The starting design is a 115-residue nanobody that sits against a set of loops on its target, an RNase III inhibitor from Planctomycetaceae. Every structure and outcome here is a computational prediction, and nothing has been measured in an assay.

Target sequence: MNLKLKFIHGDILDQPAEGLVCSGNVYLNMSGGVNGALLVRGGEALQRQLHQYLRDEGLKFVPPGYVMEIGPEPFAFRSIVYSVAIDGWYDSNIALAAETLTSALSIIKSRGCTSVNIPALATGYGKLSKQDFGVALRRVLSAREWGFELVNVVERNAYGLEEIQEGYRGEQE

Starting nanobody: QLQLVESGGGLVQAGGSMRLSCAASRNIDDDPMGWHRQAPGKQRELVAKILGSWTGYADSVKGRFTISRDNTKNTVYLQMNSLKVEDTAVYYCAAKPPLSFYDYWGQGTQVTVSS

Folding the sequences together gives this model.
């Protein structure tokens, strides 16, 4: 196994990878964080795709844990997975974050991706701590051999990145 | 805008059952709804949540409490079984409508569990 796991302080859209995990909510709205950057760089096409899905299915919302592939045009990713790791109160927990990330990575792997960019799910508008996301990440990556050659965990805030790493390693504050 | 009125509280013996109701002043099909409780001297805590068919529970009540809804009556229920003295609290109904920055709360209903 030759997995390279990187914790990167930077912009998730600037890190080359075949797959992208992005945060979502039960209403399939795009907002700040990774979704805001996607809107700025790609316009509203991805937001329209998400809301069209709701209309086509006759739904007002999706359950927590839901994942949905979007795009990837105009972006260079092979697969972008919108990932709902929070409930309607923006609450989350380690189990929900881990289950959601597992579902997202399964889709990305099914597209033949060997590299992926992962944000700290549920920690922007969501109420999950970045340390707890780190715990969820460790559970997901240790639970099976995914076969990724590169996993980038990308965070724009340096202290937040340290918190993710602490959770991933099992360190407590 | 949205008013929530709880009912069904009262006195119950440990091991007993009770059902709380929360009547909403309008359709709540698309709103995240929930029950919270506050025991004397403690912080208010989540008990149960519902959106559509999805539900979530605090660990302390899993297996004993069930949240449900009747959309034809704009009402959310909390079925409480196997009650313990520790469940004694004021129970509040809450809503967080989509795209709202405000939570809506009822005035609460007292549940007292005696040994």
């Amino acid at each position: 196994m030759n997995l390279k796991l990187k914790f990167i302080h930077g912009d998730i859209l600037d890190q080359p990878a075949e797959g992208l995990v992005c945060s979502g909510n039960v209403y399939l709205n795009m907002s700040g964080g990774v979704n805001g950057a996607l809107l700025v760089r790609g316009g509203e096409a991805l937001q329209r795709q998400l809301h069209q899905y709701l209309r086509d299915e006759g739904l007002k919302f999706v359950p927590p844990g839901y994942v949905m592939e979007i795009g990837p045009e105009p972006f260079a990713f092979r697969s972008i997975v919108y990932s709902v790791a929070i409930d309607g109160w923006y609450d989350s927990n380690i189990a929900l974050a881990a289950e959601t990330l597992t579902s997202a990575l399964s889709i990305i792997k099914s597209r033949g991706c060997t590299s992926v960019n992962i944000p700290a799910l549920a920690t922007g508008y969501g109420k999950l701590s970045k340390q707890d996301f780190g715990v969820a990440l460790r559970r997901v990556l240790s639970a099976r051999e995914w076969g990724f050659e590169l996993v980038n965990v990308v965070e724009r805030n340096a202290y937040g990145l340290e918190e993710i790493q602490e959770g991933y390693r099992g360190e407590q504050e | 805008q949205l008013q929530l009125v709880e009912s069904g509280g009262g006195l119950v013996q440990a091991g007993g059952s009770m059902r709380l109701s929360c009547a909403a002043s309008r359709n709540i099909d698309d709103d995240p709804m929930g029950w919270h409780r506050q025991a004397p001297g403690k912080q208010r805590e989540l008990v149960a949540k519902i959106l559509g068919s999805w539900t979530g529970y605090a660990d302390s009540v899993k297996g004993r409490f069930t949240i449900s809804r009747d959309n034809t009556k704009n009402t959310v229920y909390l079925q409480m079984n196997s009650l313990k003295v520790e469940d004694t609290a004021v129970y509040y109904c809450a809503a967080k409508p989509p795209l709202s920055f405000y939570d809506y709360w009822g005035q609460g209903t007292q549940v007292t569990v005696s040994s």

Residues are numbered sequentially along each chain, not by an antibody scheme. In the nanobody's CDR1, Asp30 forms a salt bridge with target Lys60, and Pro32 rests on target Gly88 and Trp89. In CDR2, Lys49 pairs with target Asp87 and Asp91 while lying against Trp89, Leu51 meets target Val26 and Phe61, and Trp54 covers target Pro64 and Asp87. In CDR3, Lys96 lies along target Trp89 and Tyr90, and Pro98 touches target Tyr27. This design is the first baseline, and all changes are made in the nanobody.

## Gly34Tyr

The Gly34Tyr mutant ranks lower than the baseline and is set aside. Gly34, in CDR1, only grazes target Trp89, and with tyrosine there the nanobody cannot be placed reliably. There may be too little room for a ring where glycine has no side chain.

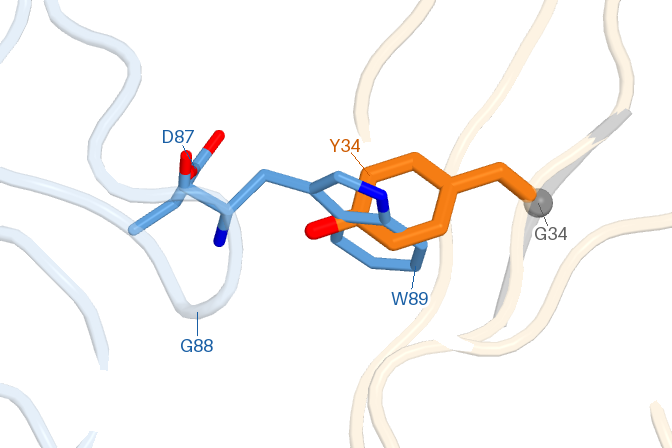
Gly34Tyr laid onto the baseline pose, with the old residue in gray, the new one in orange, and target Asp87, Gly88 and Trp89 in blue. Only one of the repeated predictions is pictured each time, with dashes for its possible hydrogen bonds; a bond that most other predictions lack is treated as absent in the text.

## Lys96Asn

Lys96Asn, in CDR3, is expected to hurt, so the baseline stays. Lysine lies against target Trp89 and Tyr90, whereas the mutant has no dependable pose. A short, polar asparagine probably cannot replace the lysine's hydrocarbon stem on those rings.

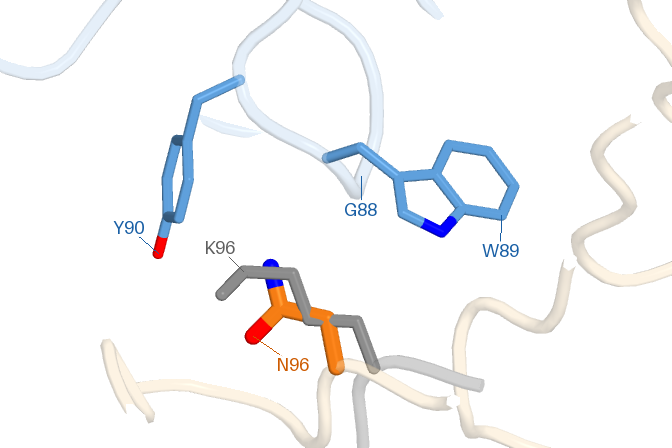
Lys96Asn beside target Gly88, Trp89 and Tyr90.

## Lys96Leu

With Lys96Leu, the modelled interface improves, and this mutant becomes the baseline. Leucine keeps the contacts with target Trp89 and Tyr90. Elsewhere, nanobody Ala94 now reaches target Trp89, and nanobody Leu99 settles against target Tyr27 and Asn29. Together with the asparagine result, this suggests that the aromatic pair favors a nonpolar partner and has no need for the charge.

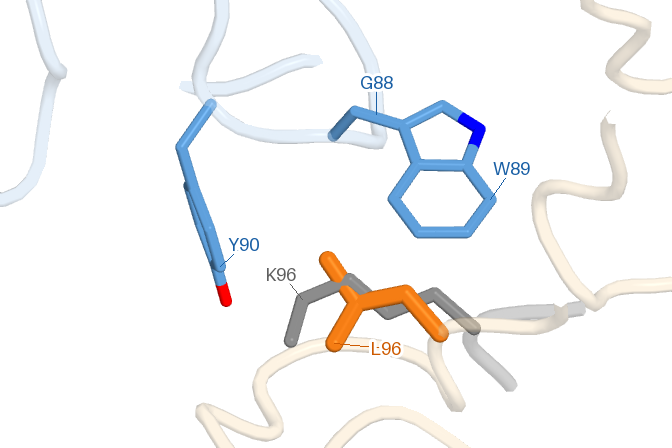
Lys96Leu beside target Gly88, Trp89 and Tyr90.

## Pro98Ile

The Pro98Ile mutant ranks far lower and is dropped. Proline rests on target Tyr27, but the isoleucine version has no trustworthy placement. Both residues are nonpolar, so the loss may reflect proline's compact ring or its restraint of the CDR3 backbone.

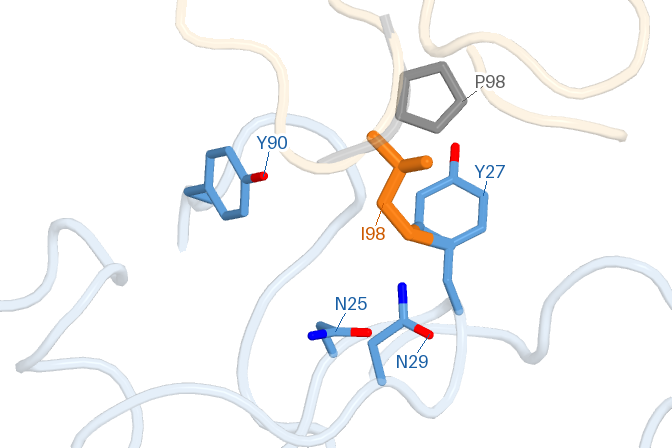
Pro98Ile with target Asn25, Tyr27, Asn29 and Tyr90.

## Met33Val, Ala95Val and Leu96Val

Combining Met33Val, Ala95Val and Leu96Val is expected to hurt badly, and none is kept. In the baseline, Met33 and Ala95 just brush target Trp89, while Leu96 sits against target Trp89 and Tyr90. The mutant's pose is uncertain. Valine may be too short at position 96, but any of the changes could be responsible.

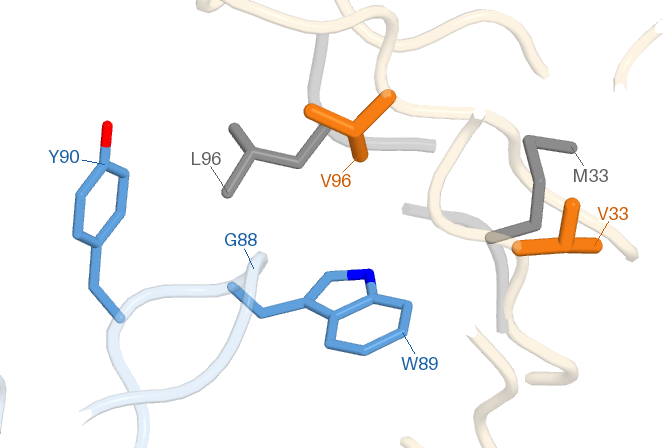
Leu96Val and Met33Val near target Gly88, Trp89 and Tyr90.

## Leu99Ile

Leu99Ile ranks far lower, leaving the baseline as it is. Leucine contacts target Tyr27 and Asn29, and its isomer yields no convincing pose. Since size and greasiness hardly differ, shape is the likely cause: isoleucine branches closer to the backbone.

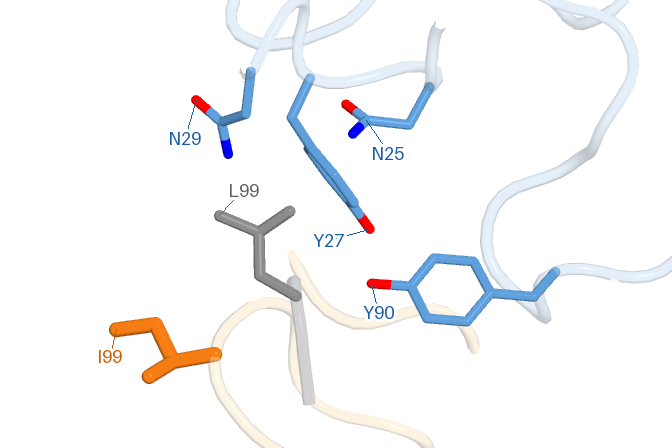
Leu99Ile with target Asn25, Tyr27, Asn29 and Tyr90.

## Asp29Ser and Leu51Arg

When Asp29Ser and Leu51Arg come together, the modelled interface deteriorates sharply, and both are discarded. In the baseline, Asp29 only skims target Phe61, while Leu51 presses against it. The mutant cannot be positioned with confidence. Putting a charge on a hydrophobic contact is a plausible cause, though this pair does not isolate it.

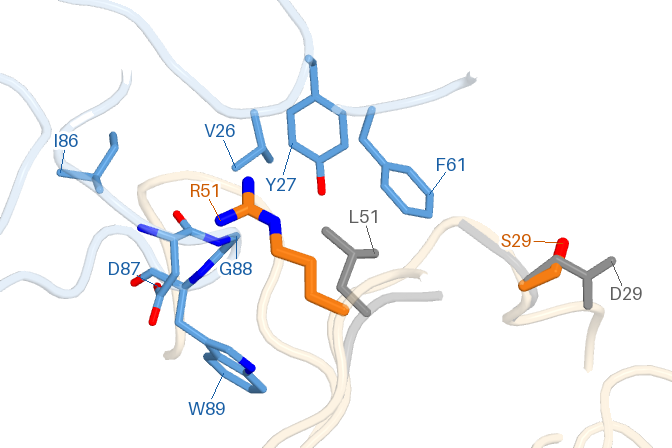
Leu51Arg and Asp29Ser laid onto the baseline pose, near target residues including Val26, Tyr27 and Phe61.

## Asp103Ala

Asp103Ala ranks far higher and joins Lys96Leu in the baseline. The CDR3 aspartate hardly reaches target Trp89, whereas alanine fits against it. A carboxylate is costly to shield from water, so a small nonpolar group probably makes a better neighbor for the indole ring.

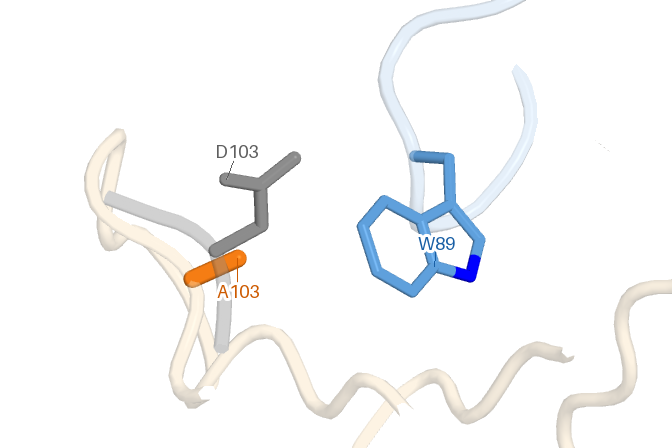
Asp103Ala next to target Trp89.

## Pro32Leu

Pro32Leu is expected to hurt considerably and is not carried forward. Proline nestles against target Gly88 and Trp89, while leucine leaves the nanobody without a reliable pose. This close to the target's backbone, a larger side chain may not fit.

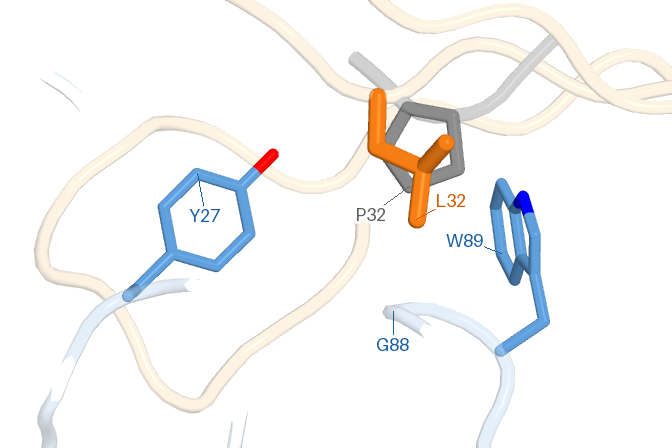
Pro32Leu with target Tyr27, Gly88 and Trp89.

## Leu99Tyr

The Leu99Tyr mutant ranks lower, so leucine stays. Both side chains touch target Tyr27 and Asn29, and the contacts alone do not explain the difference. As with isoleucine, the site may simply suit leucine's shape better.

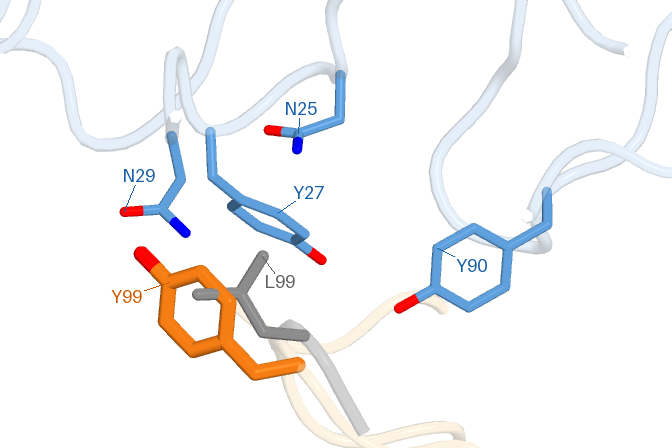
Leu99Tyr with target Asn25, Tyr27, Asn29 and Tyr90.

## Pro32Ala and Ala95Gly

Together, Pro32Ala and Ala95Gly are expected to help, and both enter the baseline. Ala32 keeps proline's contacts with target Gly88 and Trp89, and position 95 remains at the fringe of that tryptophan. The result fits a preference for a small residue at 32, but the unchanged contacts offer no explanation, and neither change can take the credit alone.

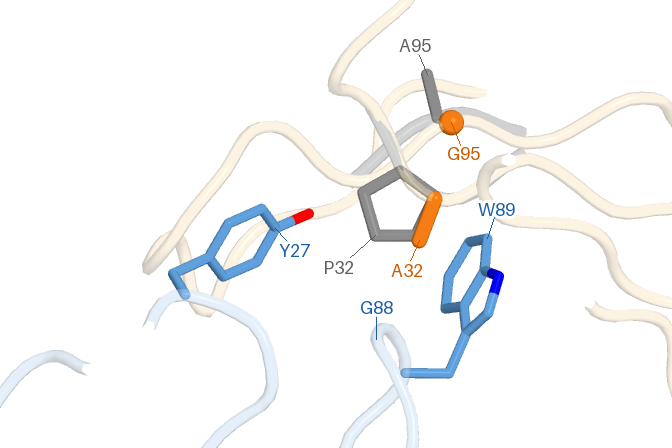
Pro32Ala and Ala95Gly near target Tyr27, Gly88 and Trp89.

## Asp30Tyr and Lys49Arg

The mutant carrying Asp30Tyr and Lys49Arg ranks far lower and is set aside. Tyr30 preserves the aspartate's backbone hydrogen bond to target Tyr27 and its contact with target Lys60. Arg49 still touches target Trp89 and pairs with Asp87, but the salt bridge to target Asp91 becomes a simple contact.

Nanobody Asp29 gains a salt bridge with target Lys60, and nanobody Leu99 a backbone hydrogen bond to target Tyr90, yet these do not compensate. The lost Asp91 pairing is a reasonable suspect, although the changes are not separated.

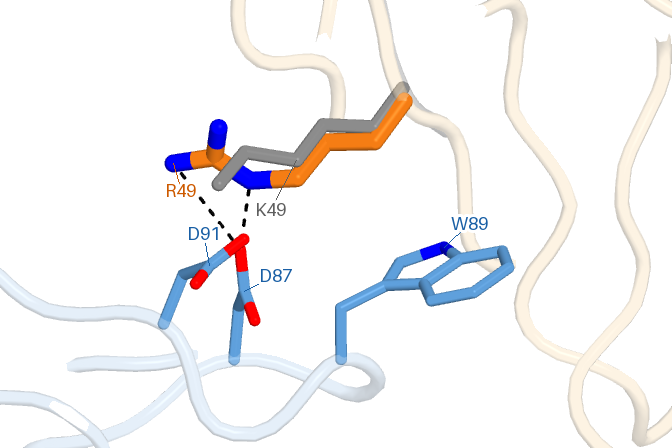
Lys49Arg with target Asp87, Trp89 and Asp91.

## Asp31Phe, Gly95Ala and Tyr102Glu

With Asp31Phe, Gly95Ala and Tyr102Glu, the modelled interface improves. The baseline takes all three, returning position 95 to alanine. Before and after, residue 31 only brushes target Tyr27, residue 95 only brushes target Trp89, and residue 102 has no lasting target contact. Nanobody Asp30 does gain a contact with target Phe61, which could reflect a small shift in CDR1, but the source of the benefit is unclear.

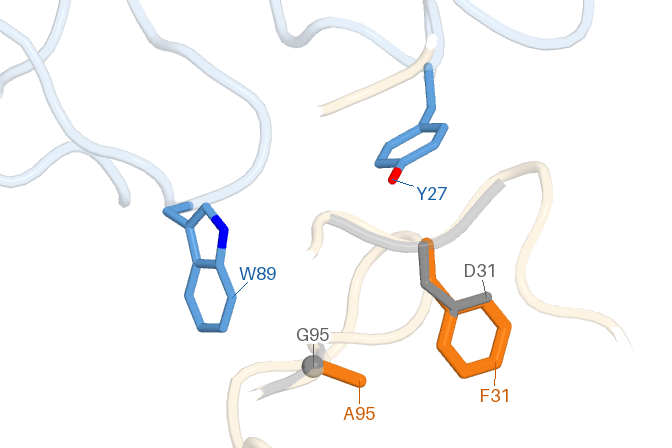
Asp31Phe and Gly95Ala near target Tyr27 and Trp89.

## Asp29Phe, Ala32Ser and Leu99Trp

The combination of Asp29Phe, Ala32Ser and Leu99Trp ranks lower and is not kept. Residue 29 goes from grazing target Phe61 to resting on target Lys60. Ser32 retains alanine's contacts and adds hydrogen bonds to target Tyr27 and the backbone of target Gly88. Trp99 keeps target Asn29 and reaches Asn25, Tyr90 and Tyr125, but gives up Tyr27. Losing leucine's fit there may outweigh the added contacts, though the other changes could also contribute.

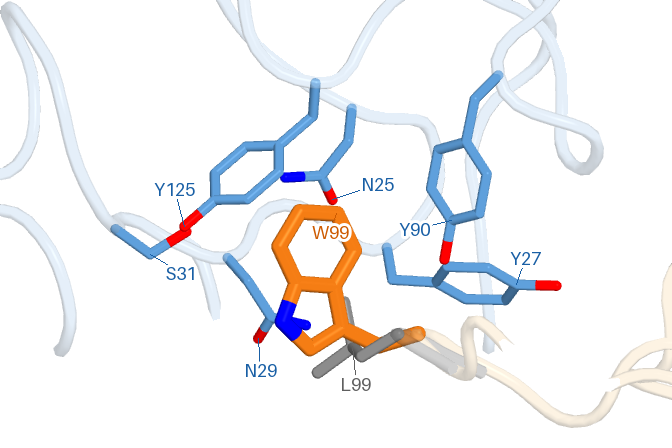
Leu99Trp among target Asn25, Tyr27, Asn29, Ser31, Tyr90 and Tyr125.

## Gly52Lys

Gly52Lys makes the modelled interface deteriorate markedly, so glycine stays. This CDR2 position moves from scarcely touching target Phe61 to lying against it. The cost may come from placing a positive charge beside that ring and near target Lys60.

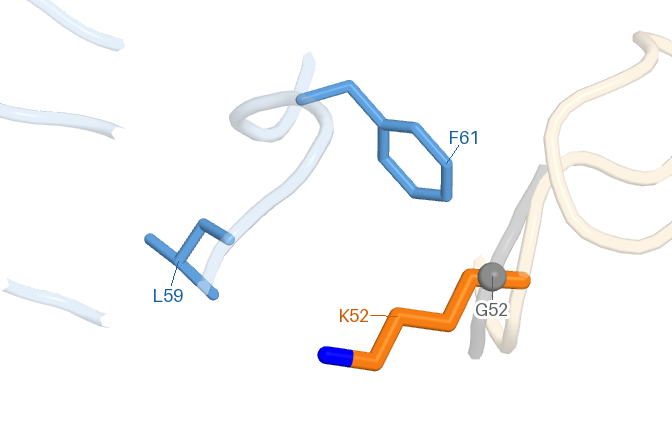
Gly52Lys beside target Leu59 and Phe61.

## Leu51Arg

On its own, Leu51Arg ranks far lower and is dropped. Arginine still meets target Val26 and Phe61, but presumably suits these nonpolar side chains poorly. Nanobody Asp30 also trades its backbone hydrogen bond to target Tyr27 and its Phe61 contact for a salt bridge with target Lys60. This supports the suspicion that arginine hurts in the earlier pairing with Asp29Ser.

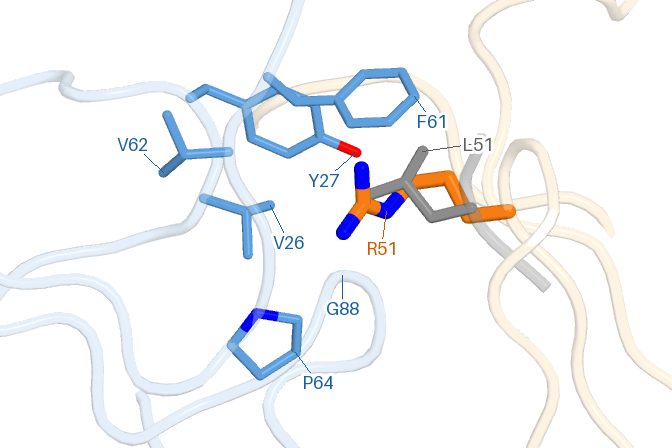
Leu51Arg among target Val26, Tyr27, Phe61, Val62, Pro64 and Gly88.

## Met33Leu and Gly52Tyr

Met33Leu with Gly52Tyr ranks about level with the baseline, which is retained. Leu33 keeps methionine's backbone hydrogen bond to target Trp89. Tyr52 lies against target Lys60 and Phe61, where glycine barely reaches the latter. Nanobody Leu51 and Trp54 gain contacts with target Tyr27 and Phe61, respectively, while nanobody Asp30 loses its hold on target Tyr27, Lys60 and Phe61. The gains and losses may cancel, and tyrosine's tolerance here suggests that bulk alone is not lysine's problem at 52.

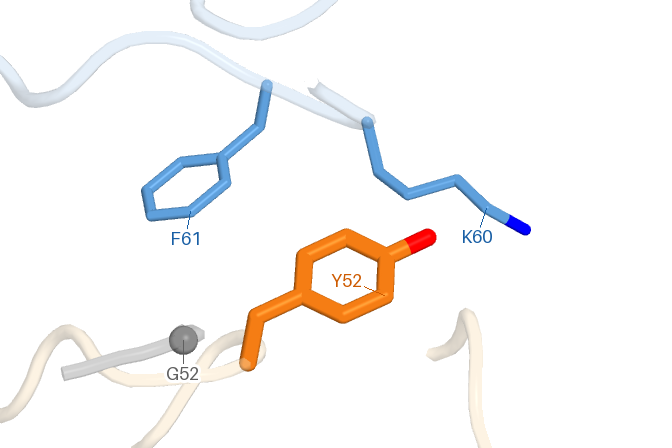
Gly52Tyr beside target Lys60 and Phe61.

## The resulting design

The best design overall carries Asp31Phe, Pro32Ala, Lys96Leu, Tyr102Glu and Asp103Ala. It ranks far higher than the start, and its interface is predicted with confidence.

Final nanobody: QLQLVESGGGLVQAGGSMRLSCAASRNIDDFAMGWHRQAPGKQRELVAKILGSWTGYADSVKGRFTISRDNTKNTVYLQMNSLKVEDTAVYYCAALPPLSFEAYWGQGTQVTVSS

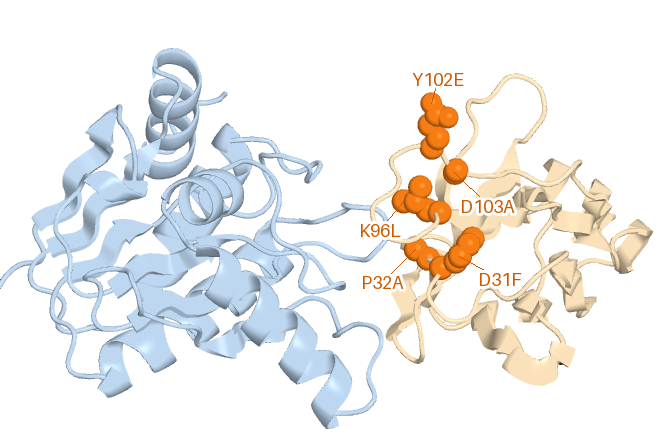
The whole final complex, with the target in pale blue, the nanobody in pale orange, and side chains that differ from the start as orange spheres.

## What this target wants

The predictions favor small or medium nonpolar side chains around target Trp89 and Tyr90. Nanobody Ala32, Ala94, Leu96 and Ala103 surround the tryptophan, while Leu96 and Phe101 meet the tyrosine. Leu96 and Ala103 have the clearest support, since each replaces a charge and ranks higher as a single change. Backbone hydrogen bonds from nanobody Met33 to target Trp89 and from nanobody Ser100 to target Tyr90 complete this patch.

Around it, the favored nanobody keeps Pro98 and Leu99 on target Tyr27, Leu51 on target Val26 and Phe61, and Lys49 paired with target Asp87 and Asp91. It also retains Trp54 over target Pro64 and the backbone hydrogen bond from Asp30 to target Tyr27.

The predictions disfavor bulk at nanobody positions 32 and 34, positive charge at 51 and 52, a short polar residue at 96, and the replacements tried at 98 and 99. On this target, a side chain's shape and polarity appear to matter more than how many residues it touches.